# An antibody Fv against a ubiquitin-like domain from Candidatus Arthromitus

The target is a ubiquitin-like domain-containing protein from an unclassified Candidatus Arthromitus, and the sequence used may be just one of its domains. The site spans a group of strands, a neighbouring helix and nearby loops, with both hydrophobic and charged side chains.

Target sequence: MVYIQVCIPEKNRIYDFKISTQLNIATLKSLILEAVYNVKYDNEFIRENYLFLSFNDNKKLEDDLTIDDYAIHNGEKFLLI

Starting Fv, heavy and light variable domains: VH: QVQLVQSGAEVKKPGSSVKVSCKASGGTFSNHAISWVRQAPGQGLEWMGWIIRSSGQTNYAQKFQGRVIITADESSNTAYMELNSLKSEDTAVYYCAKGGFASFNNYAIRTLSPFDIWGQGTMVTVSS VL: DIVLTQTPLSLPVSLGDQASISCRSSQSLVDSDGFSTYHWYLQKPGQSPKLLIYKVSNRESGVPDRFSGSGSGTDFTLKISRVEAEDLGVYFCSQNTFDQGTTFGAGTKLELK

Residues are numbered sequentially along each chain, not by an antibody numbering scheme. All structures and all effects of substitutions are computational predictions, not measurements.

At the start, heavy CDR3 lies along target Asp16 to Ser20, pairing backbone to backbone with Lys18 and Ser20, and also packs against the helix. Heavy CDR1 hydrogen bonds to target Glu34, Ala35 and Asn38. The light chain forms salt bridges with target Arg13, Asp16 and Lys18.

Each variant makes one substitution in the reference, the best design up to that point, and is compared with it.

## Heavy CDR3 and light CDR1

For heavy isoleucine 109 to valine, the model expects binding to rise. This CDR3 side chain sits between strand and helix, where isoleucine packs against target Phe17, Ile19, Leu31 and Ile32. Valine keeps the first three, and elsewhere light Tyr54 loses its hydrogen bond to target Arg13. Lost contacts do not explain a gain, though the shorter side chain may settle more easily into this hydrophobic pocket. The variant becomes the reference.

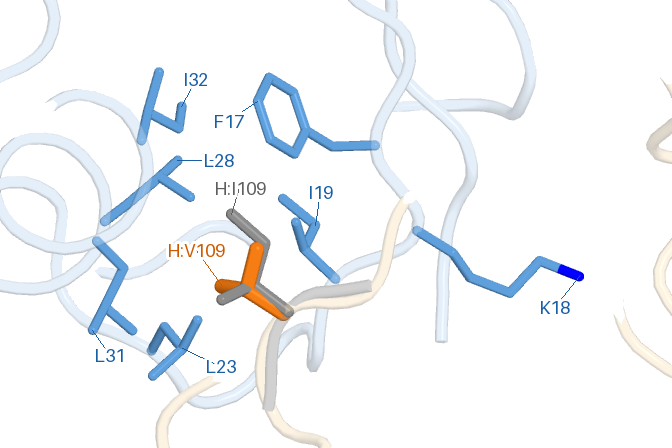
Heavy isoleucine 109 to valine near target Phe17, Ile19, Leu31 and Ile32, with the old side chain gray, the new one orange and target residues blue. These views use one predicted model apiece and draw its polar contacts as dashes; the text goes by what most predictions agree on, which may be fewer bonds.

Computed against the reference, light phenylalanine 35 to tyrosine is about flat for binding. In the reference, this CDR1 ring rests on target Tyr3. Tyrosine keeps that contact and both packs against and hydrogen bonds to target Asp16, perhaps only replacing a bond to water. Phenylalanine stays.

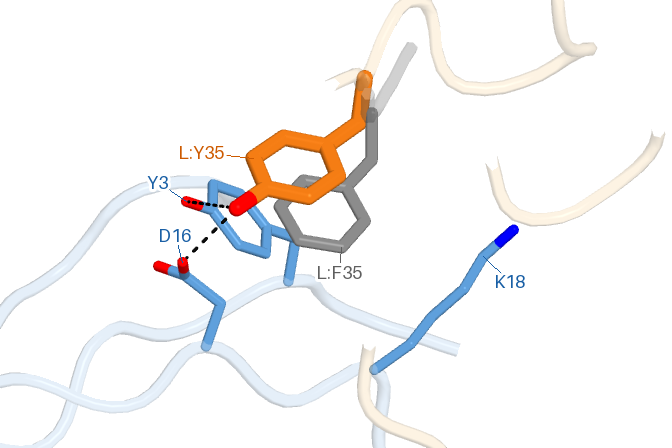
Light phenylalanine 35 to tyrosine, with target Tyr3, Asp16 and Lys18.

With heavy phenylalanine 104 to leucine, interaction with the target is predicted to be disfavoured. The CDR3 phenylalanine covers target Leu31, Glu34 and Ala35 on the helix, while leucine reaches only the last two. Heavy Thr28 gains a hydrogen bond to target Asn38 and heavy Asp116 a salt bridge with target Arg13, but light Lys55 loses its bond to the target Ile14 backbone. Poorer coverage of the helix may be the cost, and leucine is dropped.

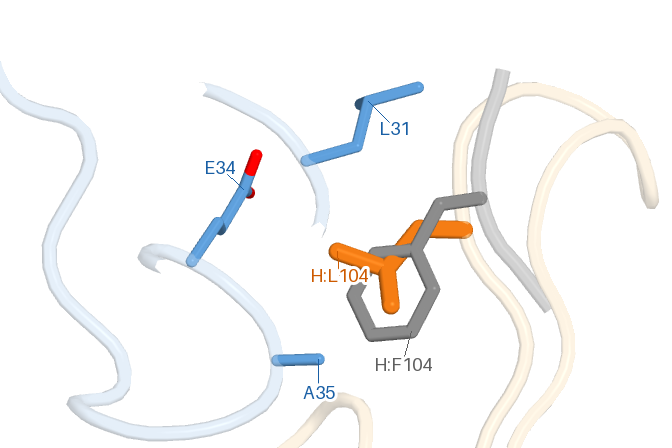
Heavy phenylalanine 104 to leucine, with target Leu31, Glu34 and Ala35.

The predicted affinity with heavy valine 109 to tyrosine trails that of the reference by a wide margin. Valine fits against target Phe17, Ile19 and Leu31, whereas tyrosine yields no reliable model of the complex. The pocket probably has no room for a large ring with a polar tip, so valine remains.

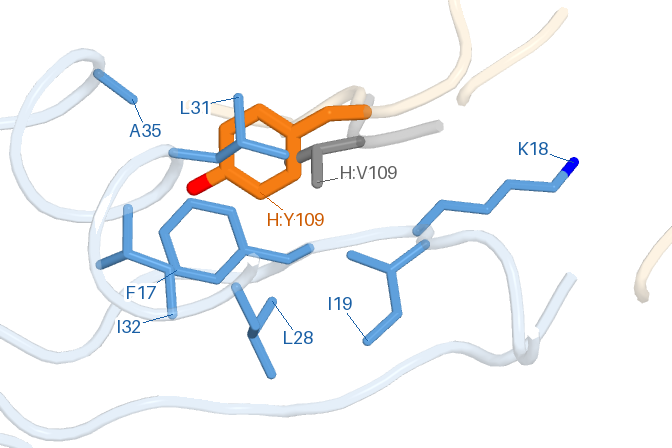
Heavy valine 109 to tyrosine, with target Phe17, Ile19, Leu31 and Ala35.

## The helix face and the CDR1 loops

For heavy threonine 28 to asparagine, the model expects binding to hold roughly steady. The CDR1 threonine only grazes target Asn38, and asparagine brushes Asn38 and Lys40. Light Tyr54 regains its bond to target Arg13. Exchanging small polar residues at the rim seems to matter little, and the reference stands.

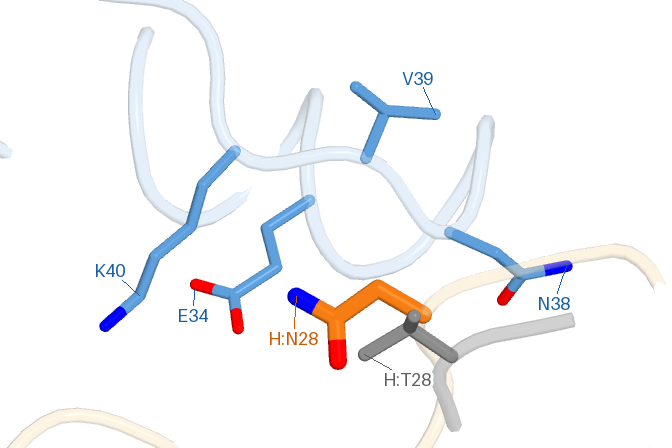
Heavy threonine 28 to asparagine, with target Asn38 and Lys40.

Heavy phenylalanine 104 to valine is computed to be about neutral for binding. Unlike leucine, valine keeps all three helix contacts, with target Leu31, Glu34 and Ala35. Heavy Ser30 and Asn31 gain hydrogen bonds to target Asn38, while light Lys55 loses its bond to target Ile14. An aromatic ring appears unnecessary, and how the side chain sits on the helix may count for more than its size. Phenylalanine is retained.

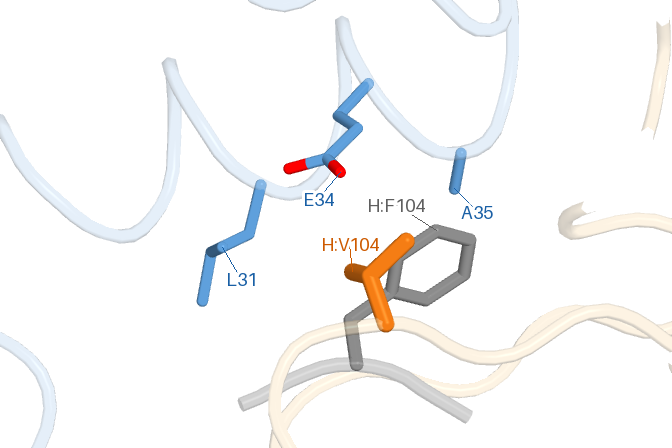
Heavy phenylalanine 104 to valine, with target Leu31, Glu34 and Ala35.

With light phenylalanine 35 to valine, the predicted interaction is essentially unaffected. Valine still meets target Tyr3 and adds packing on Asp16, and the bond from light Tyr54 to target Arg13 returns. As phenylalanine, tyrosine and valine fare alike, the position seems tolerant. The reference is unchanged.

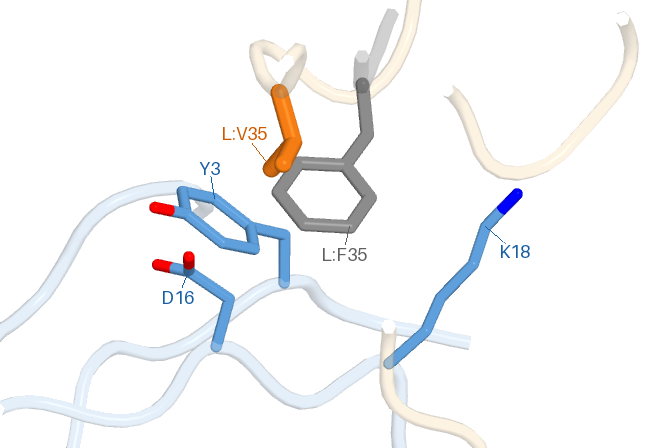
Light phenylalanine 35 to valine, with target Tyr3, Asp16 and Lys18.

The affinity modelled for light aspartate 31 to isoleucine about equals that of the reference. Neither residue makes lasting contact with the target from this CDR1 position, which probably explains why trading a charge for a hydrophobic group does so little. Light Tyr54 again bonds to target Arg13. Aspartate stays.

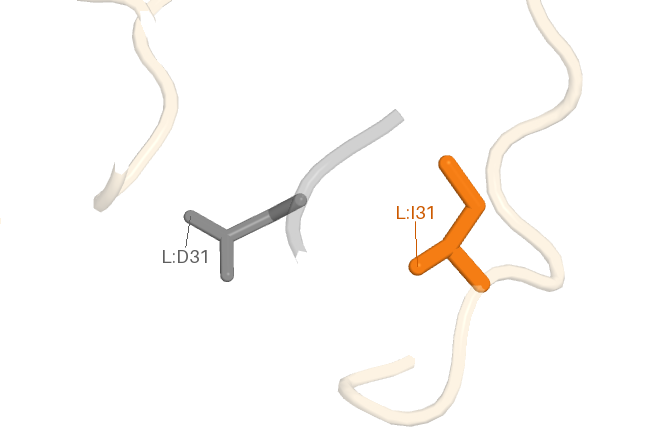
Light aspartate 31 to isoleucine, with the old binder laid onto the new pose and no target residue close enough to draw.

## Heavy CDR3 along the target strand

For heavy valine 109 to proline, the model expects binding to fall sharply. In place of valine's packing on target Phe17, Ile19 and Leu31, there is no dependable bound pose. Proline restricts the backbone and lacks an amide hydrogen, so it may distort a segment in which both neighbours pair with the target's backbone. It is rejected.

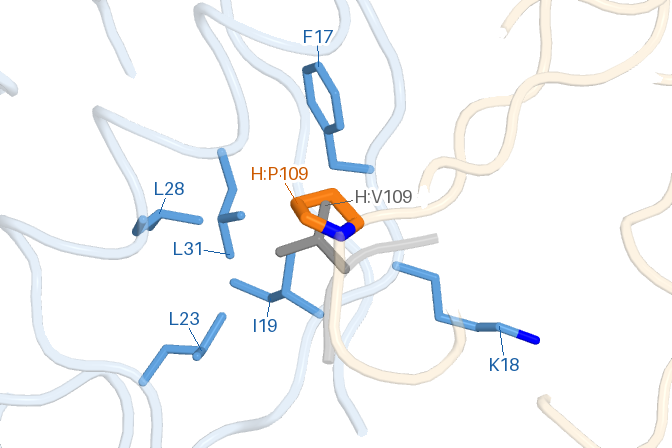
Heavy valine 109 to proline, with target Phe17, Ile19 and Leu31.

Computed against the reference, heavy leucine 112 to glycine is strongly negative for binding. Leucine makes only glancing contact with target Asp16, yet with glycine the Fv cannot be placed on the target with confidence. So little contact does not explain the loss. Leucine may support the shape of CDR3, which flexible glycine would loosen, and it is kept.

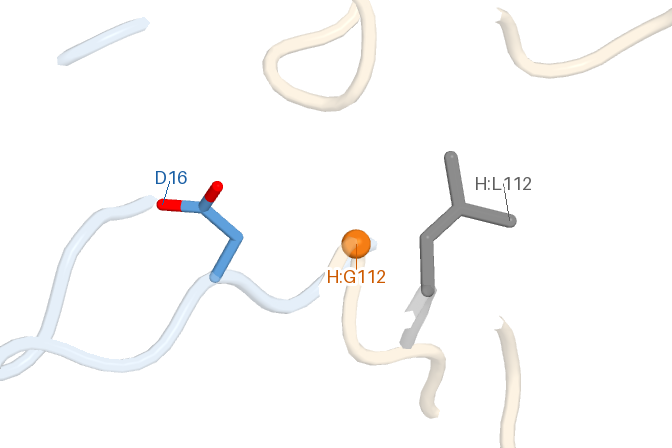
Heavy leucine 112 to glycine, with target Asp16.

With heavy arginine 110 to histidine, the model disfavours the interaction. Arginine packs on target Met1 and Lys18 and pairs with the Lys18 backbone, but puts its positive charge close to the lysine's. Histidine removes that repulsion and keeps the backbone bond and Met1 contact. However, it loses the packing on Lys18, and light Lys55 loses its bond to target Ile14. The lost packing may outweigh the relief of charge, and histidine is not adopted.

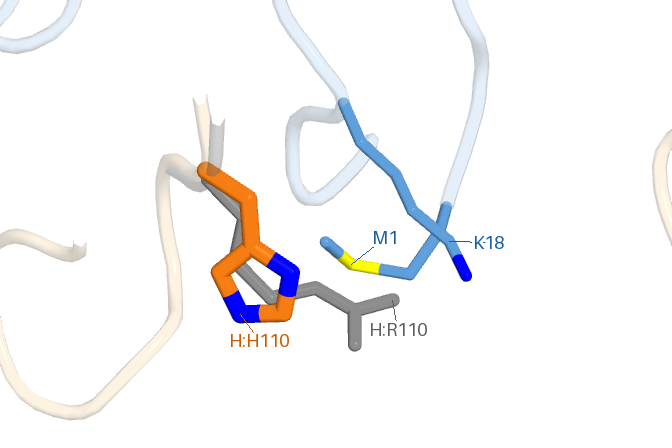
Heavy arginine 110 to histidine, with target Met1 and Lys18.

The predicted affinity with heavy threonine 111 to isoleucine falls short of the reference. Threonine packs on target Phe17 and hydrogen bonds to the Asp16 backbone. Isoleucine gives up that bond and packs on both Tyr15 and Phe17. Heavy Leu112 gains a backbone bond with target Asp16, while light Lys55 loses its bond to target Ile14. These trades do not clearly account for the decline. Threonine stays.

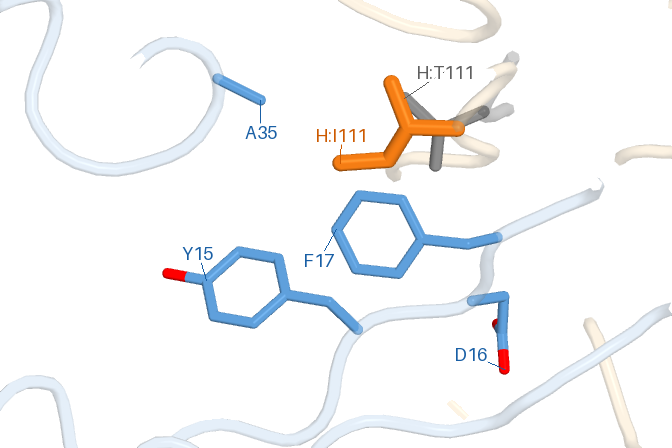
Heavy threonine 111 to isoleucine, with target Tyr15, Asp16 and Phe17.

For heavy alanine 108 to valine, the model expects binding to drop. Both residues pair with the backbone of target Ser20 and pack on Leu23, and the one loss is the bond from light Lys55 to target Ile14. The local contacts offer no explanation, although a branched side chain could crowd this spot. Alanine is kept.

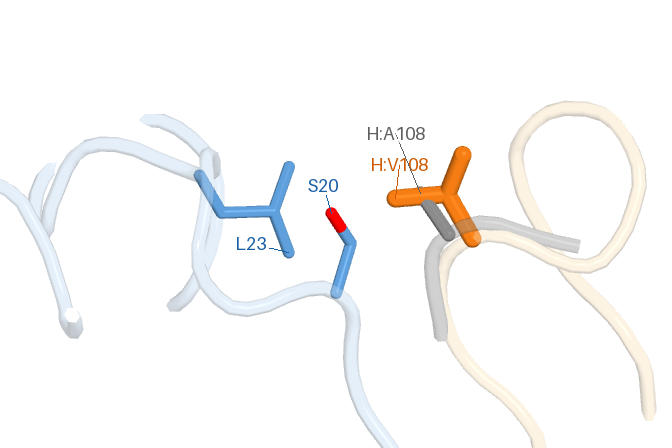
Heavy alanine 108 to valine, with target Ser20 and Leu23.

## The light chain near target Asp16 and Lys18

Light phenylalanine 98 to leucine is computed to leave binding about level. The CDR3 ring lies against target Lys18, which leucine only skims, while light Phe35 picks up contact with target Phe17. Either the ring contributes little or the new contact compensates. The reference stands.

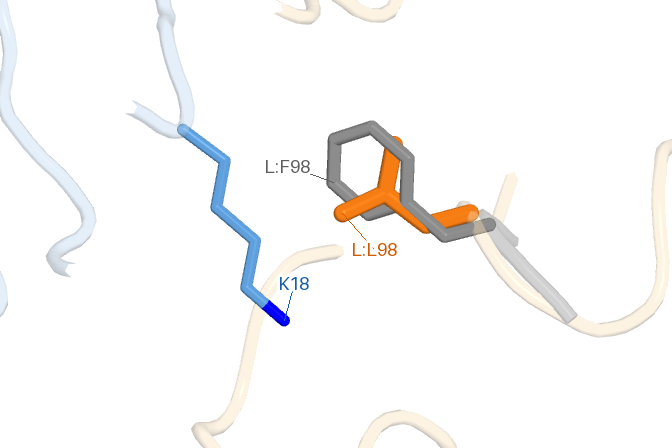
Light phenylalanine 98 to leucine, with target Lys18.

With light threonine 37 to isoleucine, the modelled interaction is much the same. The CDR1 threonine hardly reaches target Asp16, whereas isoleucine packs against it. A hydrophobic group probably gains little beside a carboxylate, and the substitution is not carried forward.

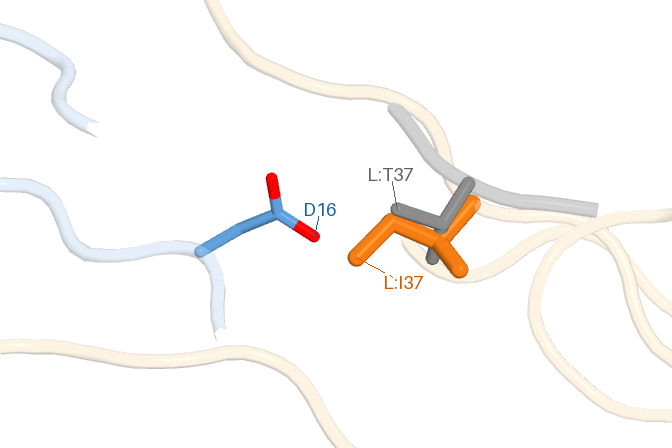
Light threonine 37 to isoleucine, with target Asp16.

## Heavy CDR3 at target Phe17 and Lys18

The predicted affinity with heavy threonine 111 to leucine far exceeds that of the reference. Leucine trades threonine's bond to the target Asp16 backbone for packing on Tyr15 as well as Phe17. Heavy Leu112 gains a backbone bond with target Asp16, and light Lys55 loses its bond to target Ile14. Isoleucine makes the same changes with the opposite outcome, so neither these contacts nor hydrophobicity alone explains the gain. Leucine branches farther from the backbone and may fit the two aromatic rings with less strain. This variant becomes the reference.

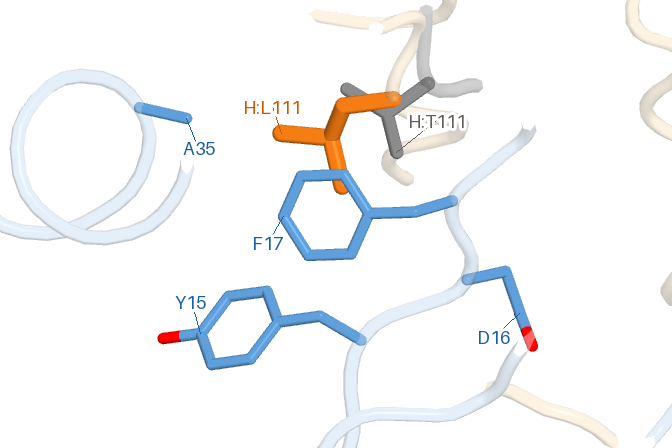
Heavy threonine 111 to leucine, with target Tyr15, Asp16 and Phe17.

For heavy arginine 110 to glutamate, the model expects binding to rise. Glutamate keeps the packing on target Met1 and Lys18 and the backbone bond with Lys18, while removing the like-charge pairing. No salt bridge appears. The likely benefit is relief of repulsion without the loss of packing seen with histidine, though histidine was tried on an earlier reference. Glutamate is carried forward.

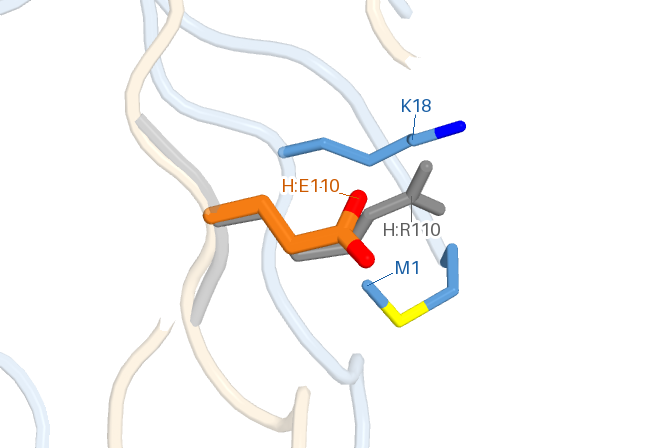
Heavy arginine 110 to glutamate, with target Met1 and Lys18.

## The whole interface

The best design overall carries heavy isoleucine 109 to valine, arginine 110 to glutamate and threonine 111 to leucine, with the light chain unchanged. It is predicted to bind far better than the starting Fv, and its interface is modelled with confidence.

Final Fv: VH: QVQLVQSGAEVKKPGSSVKVSCKASGGTFSNHAISWVRQAPGQGLEWMGWIIRSSGQTNYAQKFQGRVIITADESSNTAYMELNSLKSEDTAVYYCAKGGFASFNNYAVELLSPFDIWGQGTMVTVSS VL: DIVLTQTPLSLPVSLGDQASISCRSSQSLVDSDGFSTYHWYLQKPGQSPKLLIYKVSNRESGVPDRFSGSGSGTDFTLKISRVEAEDLGVYFCSQNTFDQGTTFGAGTKLELK

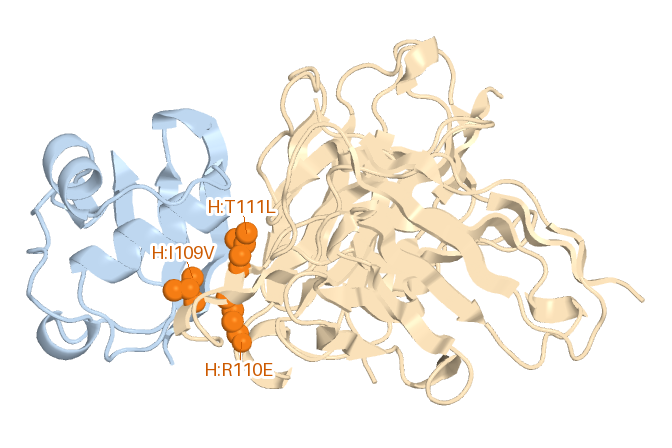
The final complex, with the target pale blue, the binder pale orange and side chains that differ from the start as orange spheres.

## What the target wants from a binder

The predictions favour a heavy CDR3 that pairs with the target's backbone at Ser20, Lys18 and Asp16, through heavy positions 108, 110 and 112. Along this stretch, they prefer small alanine at 108 and compact valine at 109, against target Phe17, Ile19 and Leu31. Glutamate suits 110, where it packs on target Lys18 without repelling it. Leucine at 111, against target Tyr15 and Phe17, gives the largest predicted gain, and leucine at 112 is worth keeping despite its meagre side-chain contact.

On the helix, heavy 104 accepts phenylalanine or valine. Heavy 28 and light 31, 35, 37 and 98 tolerate the substitutions tried without benefiting. The final model also retains salt bridges from light Lys55 to target Asp16 and from light Glu60 to target Arg13, though neither light residue was varied.

In the heavy chain, the predictions argue most strongly against tyrosine or proline at 109 and glycine at 112. They also disfavour leucine at 104, valine at 108, histidine at 110 and isoleucine at 111. Within heavy CDR3, side-chain shape and an intact backbone appear to matter more than simply adding contacts.